The target is a HEAT repeat domain-containing protein from Thomasclavelia.

Target sequence: MKTDTETLRKRGFLTNTEAEPYFLYSKEELLELLKDKTAVNRTAALFILRSFVDINELDEILLRMLVKEKALYTKLEICDILTTGNELTIKRMIPYMGTIRGNQHRTIPEKVSKKKSYPLPRDIIARTMAKMNPDYFSTILEIINYPEDKVVAEAIDAIGWMVFYHQELATAKNYQTVIQSFERYHDNELMKWKLIICLSSFNQSEAFLKQLDFQNPVVQAEIERSLSLINKRKSKVVY

Starting nanobody, numbered sequentially along the chain: EVQLVESGGGVVQPGGSLRLSCVASRIDFDKAVMAWYRQTPGNQRDWLATIYPSGVTKYADSVKGRFTVSRDNAKNTVYLQMNSLRPEDTALYYCRDTEYNYWGQGTLVTVSS

Co-folded model of the target and the binder:
């Protein structure tokens, strides 16, 4: 029926004119407004700060805010601002990967998705990274070599998503980096499951995927899904 | 995706004026918050001015009173009028939709005697 105005405001939804009372606030006043009890006012502060404050001044503030933020549209604004970040922003995001909320995959799901699209990362930091400017992909890809498996698990989701939607990133060099991670996780079925999804973004992986054989039927079905995504992509470009 | 084309740069004497233009495409310009930046070699880009869809503006202290940002939504264009130019205003000038992390090639302004 309806998401009424009061419900949207409690979730931090900012209408066209609601930021206007704060346009002439100083940077310091806007930073204080980020702490306001009213979600719409926090979103208004974000909307204004992003327009004139350097991202590397904001990014750590935003990451700390994101840990506690519950209002949907306020969270979306924080994440949208972070997507405008750079290499330093990415490095500052890494400690937060896998730590905000608890919706990350900790085990292989009971069923493979029937969707023919690449899955959106569940981790809010990985999801944000996936939507950043692809010019920073090399910095995001480097995370696959980090020692912390929790961090690498979420980075794989971001890497796969970014390459899927930016096929110029599916180079032989980048493929080699991802495939080497498969060897690193020889004894970790969850990580191999995530890598099978990531490899769907790389046409070069087709022969490798066809040779894989897993006893877990969900992982085996994921191989078939990844091959289907590769085949669908190849069918769209016939030249 | 987003395309931003800056123009209007050139060589001027101190005290002179220039008007920069930026044509934006593939964005919802009527709702866009547009900003101007400049960059000298070896330095970070400096924010100069922001203009909101409502027409409200903000300026960095270094340019307040000398620079004026304006917009023409019918032409998807943002302008930077630069008056009383100084040698330290010499830089590569960029426009930006503050929602996106994309930078055009910029337009060069040189202020020299």
């Amino acid at each position: 029926m309806k998401t009424d105005t009061e419900t949207l405001r409690k979730r931090g939804f900012l209408t066209n004119t609601e930021a206007e009372p704060y346009f002439l606030y100083s940077k310091e006043e806007l930073l204080e407004l980020l702490k306001d009890k009213t979600a719409v006012n926090r979103t208004a502060a974000l909307f204004i700060l992003r327009s004139f404050v350097d991202i590397n001044e904001l990014d750590e503030i935003l990451l700390r805010m994101l840990v506690k933020e519950k209002a949907l549209y306020t969270k979306l604004e924080i994440c949208d601002i972070l997507t405008t970040g750079n290499e330093l922003t990415i490095k500052r995001m890494i400690p937060y990967m896998g730590t905000i909320r608890g919706n990350q995959h900790r085990t292989i799901p009971e069923k493979v998705s029937k969707k023919k699209s690449y899955p959106l990362p569940r981790d809010i930091i990985a999801r944000t990274m996936a939507k950043m400017n692809p010019d920073y992909f090399s910095t995001i890809l480097e995370i696959i070599n980090y020692p912390e498996d929790k961090v690498v698990a979420e980075a794989i989701d971001a890497i796969g998503w970014m390459v899927f939607y930016h096929q110029e990133l599916a180079t032989a060099k980048n493929y080699q980096t991802v495939i080497q991670s498969f060897e690193r996780y020889h004894d970790n079925e969850l990580m191999k499951w995530k890598l099978i999804i990531c490899l769907s973004s790389f046409n070069q992986s087709e022969a490798f995927l066809k040779q894989l054989d897993f006893q877990n039927p969900v992982v085996q079905a994921e191989i078939e899904r990844s091959l289907s995504l590769i085949n669908k992509r190849k069918s769209k470009v016939v030249y | 995706e987003v395309q931003l084309v800056e123009s209007g740069g050139g060589v001027v004497q101190p005290g002179g004026s220039l008007r920069l233009s930026c044509v934006a495409s593939r964005i919802d310009f009527d709702k866009a918050v547009m900003a101007w930046y400049r960059q000298t070699p070896g330095n970070q880009r400096d924010w100069l001015a922001t203009i909101y869809p409502s027409g409200v503006t903000k300026y960095a202290d270094s340019v307040k009173g000398r620079f004026t940002v304006s917009r023409d939504n019918a032409k998807n264009t943002v302008y930077l009028q630069m008056n009383s130019l100084r040698p330290e205003d010499t830089a590569l000038y960029y426009c930006r939709d503050t929602e996106y992390n994309y930078w055009g090639q910029g337009t060069l302004v040189t202020v020299s005697s």

All structures and outcomes described here are computed predictions, not measurements.

Checked in silico, A35I+K58Q+Y100F looks like a large downgrade from the starting binder. The model finds no reliable binding position. Originally, Lys58 in CDR2 hydrogen-bonds to the backbone of target Phe23 and Tyr25 and rests against target Phe52, while binder Ala35 and Tyr100 only graze the target. Glutamine is shorter and uncharged, so it may miss those backbone groups, although the three replacements cannot be separated.

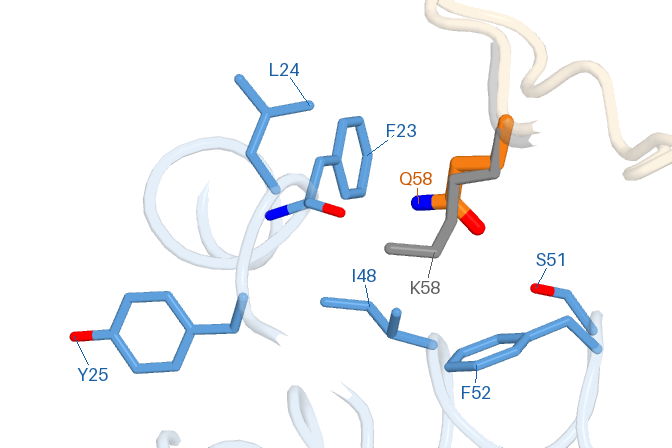
K58Q on the starting pose near target Phe23, Tyr25 and Phe52, with the old side chain gray, the new one orange and target residues blue. In every panel, a dashed line is a polar contact in that particular model; some don't hold up in repeat predictions, and the text doesn't count them.

Put simply, S54K+E99M+N101P is predicted to make the binder stick about as tightly as before. Lys54 in CDR2 forms a salt bridge with target Glu20, and Met99 in CDR3 lies against target Arg50, where the old side chains made little contact. Pro101 still touches target Thr84 but cannot reproduce the asparagine's hydrogen bonding to the backbone of target Thr84 and Gly85. Gains and losses may cancel, and the starting design remains the incumbent.

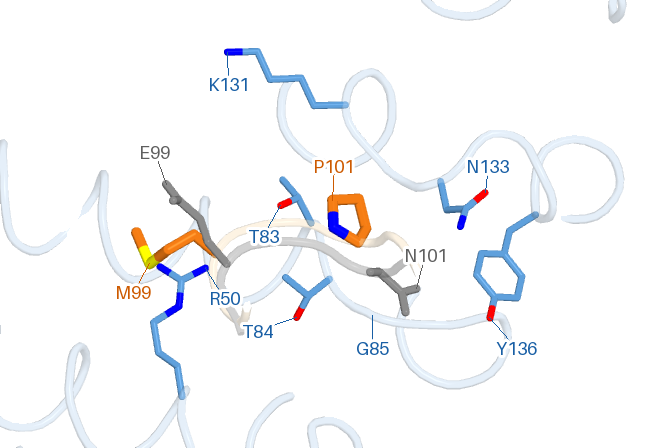
N101P and E99M beside target Arg50, Thr84 and Gly85.

With V56G+Y100R, predicted association improves greatly, and this design becomes the incumbent. Gly56 gives up most of the valine's contact with target Phe23, and Arg100 in CDR3 has no stable partner. The gains lie elsewhere: binder Ser54 hydrogen-bonds to target Glu20, and binder Thr50 and Lys58 settle against target Ser51 and Ile48, respectively. Binder Asn101 loses its bonds to target Gly85 and Asn133. CDR2 may seat better, but the replaced residues' own contacts do not explain the gain.

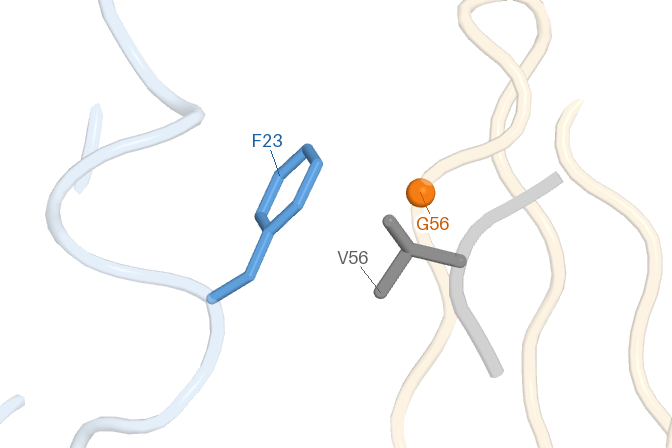
V56G next to target Phe23.

In silico, V33P+T50S+G56N looks like an upgrade, and it becomes the incumbent. Pro33 in CDR1 keeps the valine's nonpolar contact with target Phe47, and Ser50 keeps the hydrogen bond to the backbone of target Ser51. Asn56 restores contact with target Phe23 and hydrogen-bonds to target Glu20, which binder Ser54 releases. Binder Tyr52 moves its hydrogen bond from target Ser51 to the backbone of target Ile48, and binder Thr98 now bonds to that serine. Asn56 plausibly helps by serving both an aromatic and an acidic neighbor, though it is not tested alone.

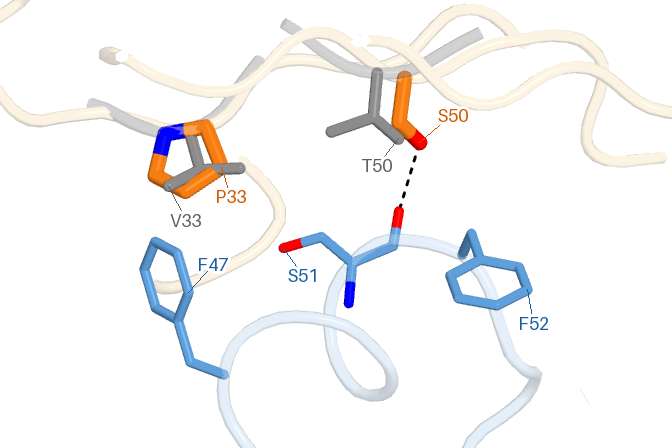
T50S and V33P beside target Phe47, Ser51 and Phe52.

P33E+S54T+T98R is expected to make the binder stick far less tightly, and no dependable complex emerges. Glu33 puts a charge where proline met the ring of target Phe47. Arg98 substitutes a long, charged side chain for a threonine that fitted against target Ser51 and bonded to it. Either mismatch seems likelier to matter than the mild change at the lightly engaged binder Ser54.

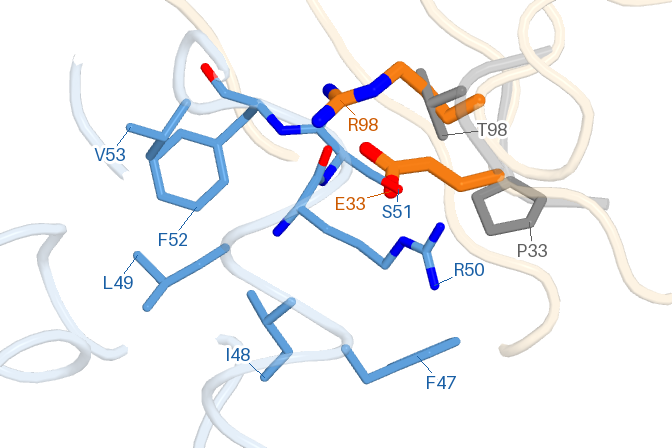
T98R and P33E on the incumbent's pose near target Phe47, Arg50 and Ser51.

With Y52R+T98L+E99Q, modelled association deteriorates sharply, leaving the binder without a credible placement. In the incumbent, Tyr52 sits among target Phe23, Phe47, Ile48 and Ser51, a largely nonpolar site that probably suits a ring better than a charge. Leu98 also lacks the hydroxyl that bonded to target Ser51. Gln99 removes a negative charge near target Glu77, but any relief is insufficient.

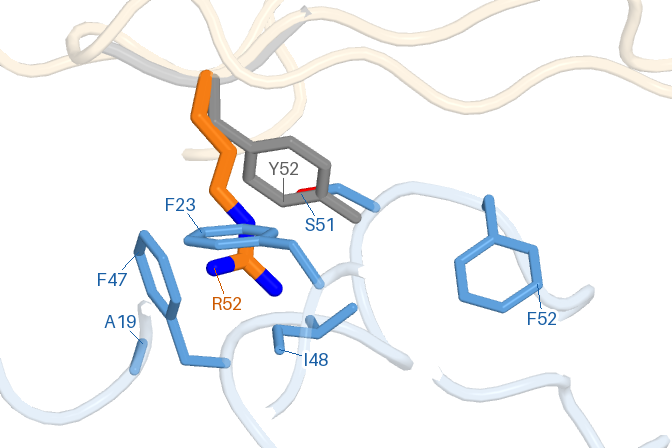
Y52R on the incumbent's pose among target Phe23, Phe47, Ile48 and Ser51.

Checked computationally, P33A+A35I looks like a large downgrade. Ala33 does not maintain the proline's contact with target Phe47, and the bulkier Ile35 only brushes target Arg50 and Ser51. The binder shifts, losing the hydrogen bonds from its Tyr52 and Thr98 and the contact between its Glu99 and target Arg50. Too little side chain at 33, too much at 35, or both may unsettle the fit.

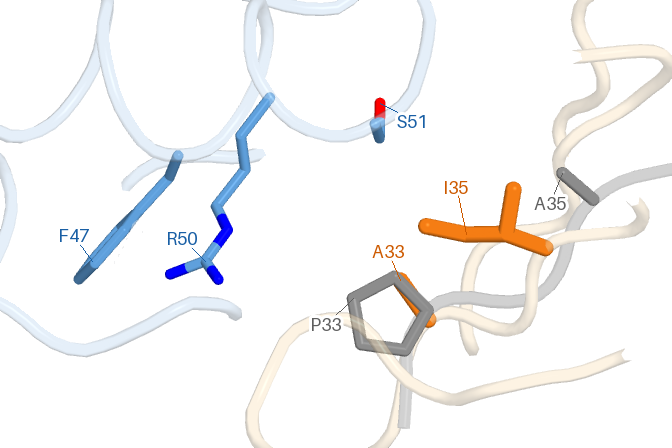
P33A and A35I near target Phe47, Arg50 and Ser51.

A35Y+P53W+K58I is predicted to loosen the binder's hold greatly, and the model cannot place it with confidence. Large rings replace binder Ala35 and Pro53, which lay at the edge of contact with target Ser51 and Phe47, and there may be no room for them. Ile58 also lacks the amino group that bonded to the backbone of target Phe23 and Tyr25.

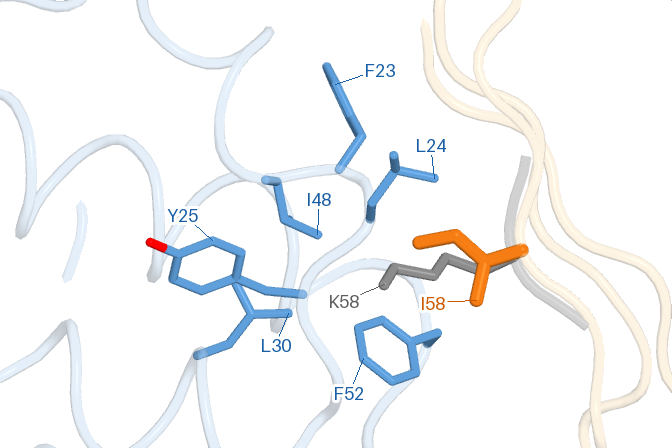
K58I on the incumbent's pose near target Phe23, Tyr25 and Phe52.

With P33I+Y52E+K58P, computed association falls steeply. The binder adopts a different pose, in which its Ile33 touches target Tyr73, its Glu52 pairs with target Arg11 and bonds to target Tyr73, and its Pro58 meets target Asp4 and Leu8. Losing both the ring at 52 and the lysine at 58 probably removes much of the fit to the original site, and the new contacts do not compensate.

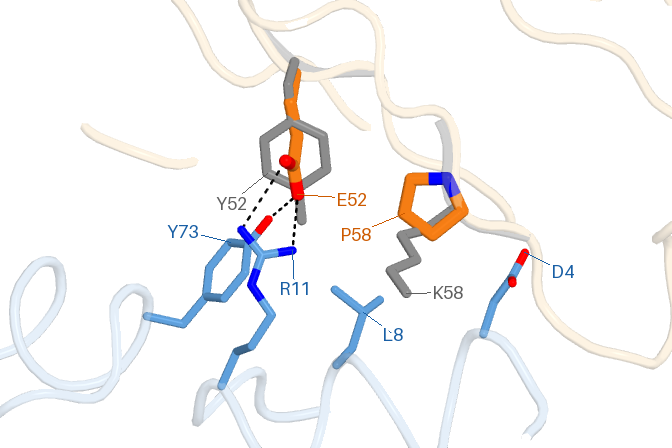
Y52E and K58P, with the old binder laid onto the new pose, near target Asp4, Leu8, Arg11 and Tyr73.

In silico, P33L+S50A looks like a major step down, with no convincing bound arrangement. Ala50 has no hydroxyl to bond to the backbone of target Ser51, as serine and threonine both do. Leu33 remains nonpolar but reaches farther than proline or valine and may crowd target Phe47. Either replacement could be responsible.

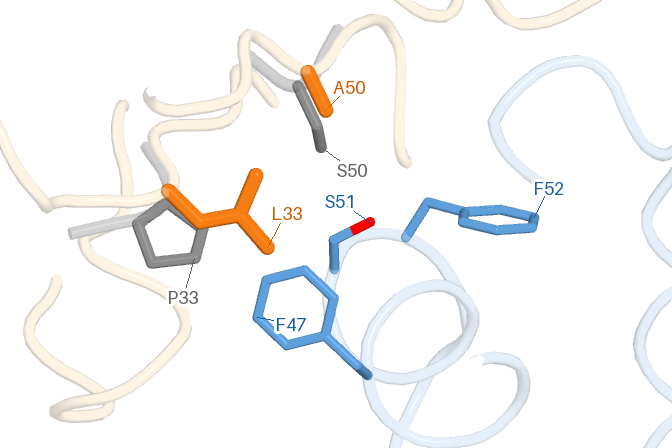
P33L and S50A beside target Phe47, Ser51 and Phe52.

K58V+T98S+E99F is expected to make the binder stick much less tightly, and its position becomes uncertain. Val58 cannot supply the lysine's hydrogen bonds to the target backbone. Ser98 keeps a hydroxyl but offers target Ser51 less surface, while Phe99 brings a bulky ring to where glutamate lay against target Arg50. The recurring loss of Lys58 in poorly ranked designs makes it a leading suspect.

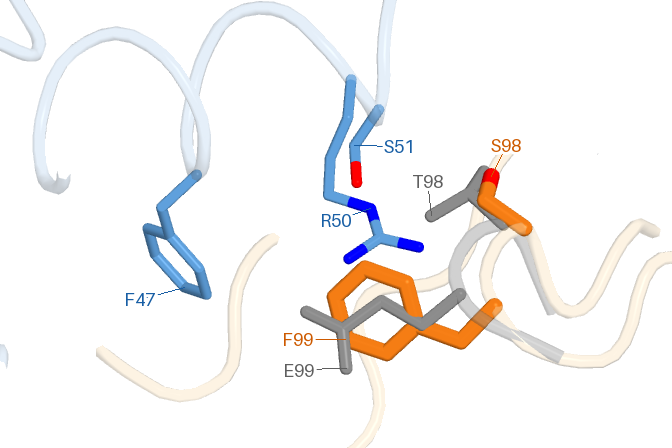
E99F and T98S on the incumbent's pose near target Phe47, Arg50 and Ser51.

With A35Q+S50F+S54K, predicted association worsens markedly, and no trustworthy pose is found. Phe50 exchanges a small hydrogen-bond donor for a large ring beside target Ser51, and Gln35 adds bulk near the same residue. Crowding there is the likelier cause, since Lys54 was accommodated in an earlier design.

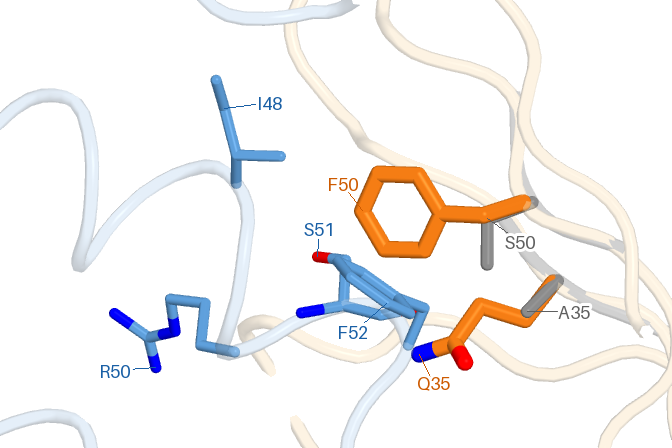
S50F and A35Q on the incumbent's pose near target Arg50, Ser51 and Phe52.

Checked in the model, Y52F+N56G+E99S looks like a downgrade, though a less severe one. Phe52 loses the tyrosine's hydrogen bond but keeps its neighbors and adds target Glu20. Gly56 gives up the bond to target Glu20 and most contact with target Phe23, and Ser99 largely loses touch with target Arg50. Binder Ser54 regains hydrogen bonding to target Glu20, while binder Thr98 loses its bond to target Ser51. The shortened side chains at 56 and 99 may account for the decline.

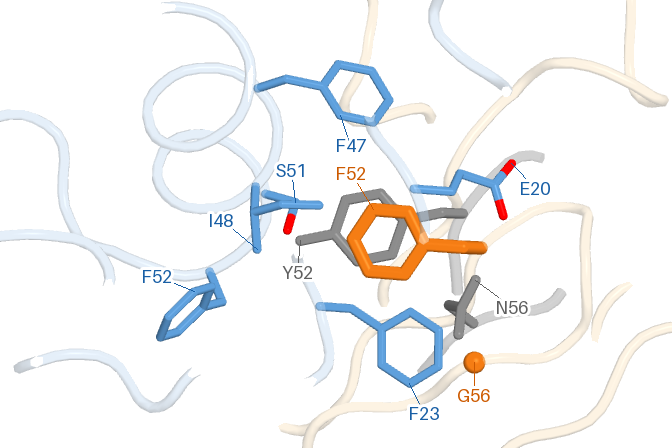
Y52F and N56G among target Glu20, Phe23, Phe47 and Ile48.

Y52L+N101E is predicted to weaken binding greatly, with no well-defined complex remaining. Leu52 is nonpolar but lacks the broad, flat face that tyrosine presents to target Phe23, Phe47 and Ile48. Glu101 adds a charge where asparagine touched target Thr84. The result is consistent with a need for a ring at 52, although the glutamate may contribute.

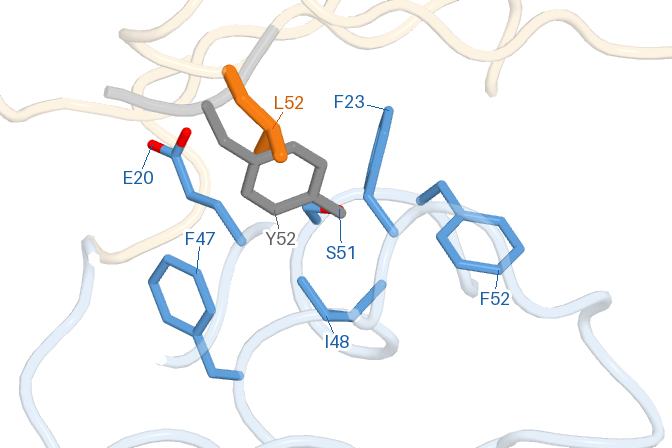
Y52L among target Phe23, Phe47, Ile48 and Ser51.

With P33V+S50T+Y52F, modelled association improves, and this design becomes the incumbent. Val33 and Thr50 return to their starting identities and keep the contact with target Phe47 and the bond to the backbone of target Ser51. Phe52 again fills the aromatic site and reaches target Glu20, so the tyrosine hydroxyl appears dispensable. Binder Ser54 hydrogen-bonds to target Glu20 through both side chain and backbone, and binder Lys58 adds packing against target Phe23, although binder Thr98 loses its hydrogen bond. Asn56 and Glu99 are retained this time, which suggests that Y52F was not the main liability in its earlier combination.

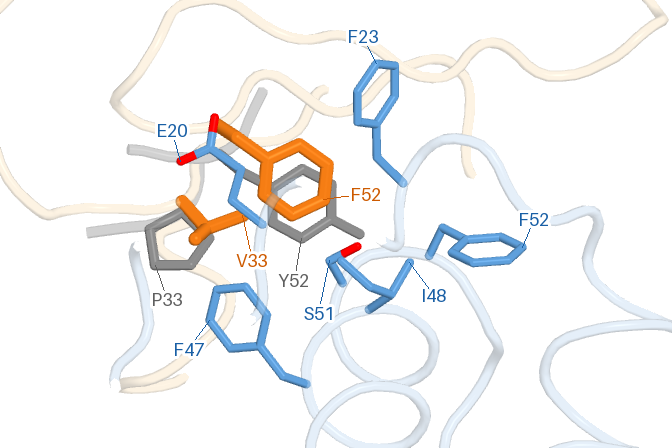
Y52F and P33V among target Glu20, Phe23, Phe47 and Ile48.

In silico, T57D+K58I+T98Q looks like a large downgrade. Ile58 still touches target Phe23 but loses the lysine's backbone hydrogen bonding and its contact with target Ile48 and Phe52. Asp57 finds no lasting partner, and Gln98 does not keep the threonine's contact with target Ser51. The binder shifts, weakening the network around target Glu20 and breaking the backbone bond from binder Glu99 to target Arg50. Nonpolar bulk alone seems a poor substitute for lysine at 58.

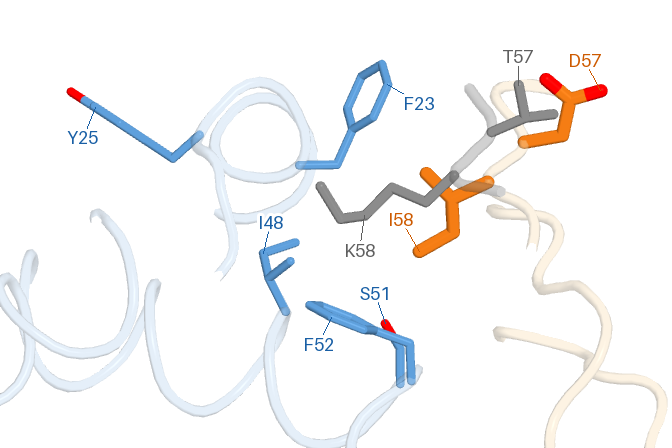
K58I and T57D near target Phe23, Tyr25, Ile48 and Phe52.

Put simply, S54Y+N56I+K58V is expected to make the binder stick far less tightly, and the model settles on no reliable pose. The replacements remove the small polar side chains that bonded to target Glu20, along with the lysine that reached the backbone of target Phe23 and Tyr25. Larger or more hydrophobic substitutes probably cannot reproduce this network.

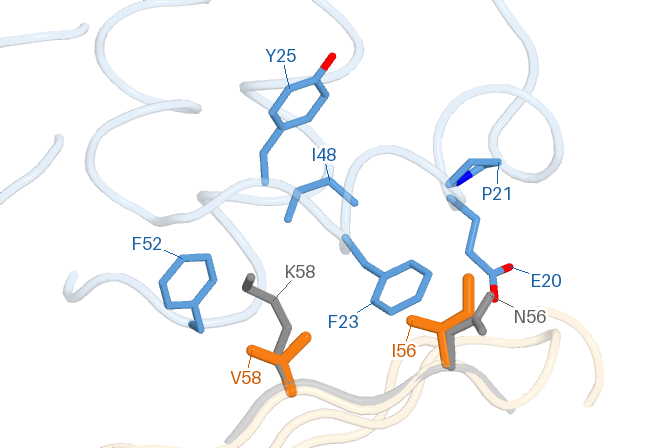
K58V and N56I on the incumbent's pose near target Glu20, Phe23 and Tyr25.

The best design overall is the incumbent produced by P33V+S50T+Y52F. It differs from the start by Y52F+V56N+Y100R, has a confidently modelled interface and is predicted to bind far better.

Final sequence: EVQLVESGGGVVQPGGSLRLSCVASRIDFDKAVMAWYRQTPGNQRDWLATIFPSGNTKYADSVKGRFTVSRDNAKNTVYLQMNSLRPEDTALYYCRDTERNYWGQGTLVTVSS

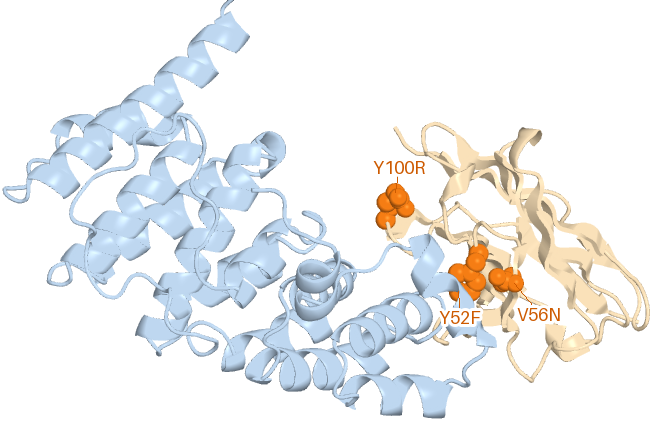
The final complex, with the target pale blue, the binder pale orange and side chains that differ from the start as orange spheres.

For this target, the predictions favor an interface carried mainly by CDR2. Binder position 52 suits an aromatic ring among target Phe23, Phe47 and Ile48, with phenylalanine in the best design. Position 58 suits lysine, whose chain lies along nonpolar residues while its tip bonds to the backbone of target Phe23 and Tyr25; every design that replaces it is predicted to bind far worse. Serine at 54 and asparagine at 56 provide hydrogen bonds to target Glu20, and threonine or serine at 50 bonds to the backbone of target Ser51.

Around this core, the predictions favor compact valine or proline at binder position 33 against target Phe47, and threonine at 98 against target Ser51. In the best design, framework Trp47 rests on target Phe52, binder Glu99 bonds to target Asn16 and Arg50, and binder Asn101 bonds to target Thr84. The predictions disfavor bulk at 35 and 50, loss of the hydroxyl at 50, charged or aliphatic residues at 52, and longer side chains at 33 and 98. Because every design combines replacements, these preferences are inferences across designs and not isolated effects.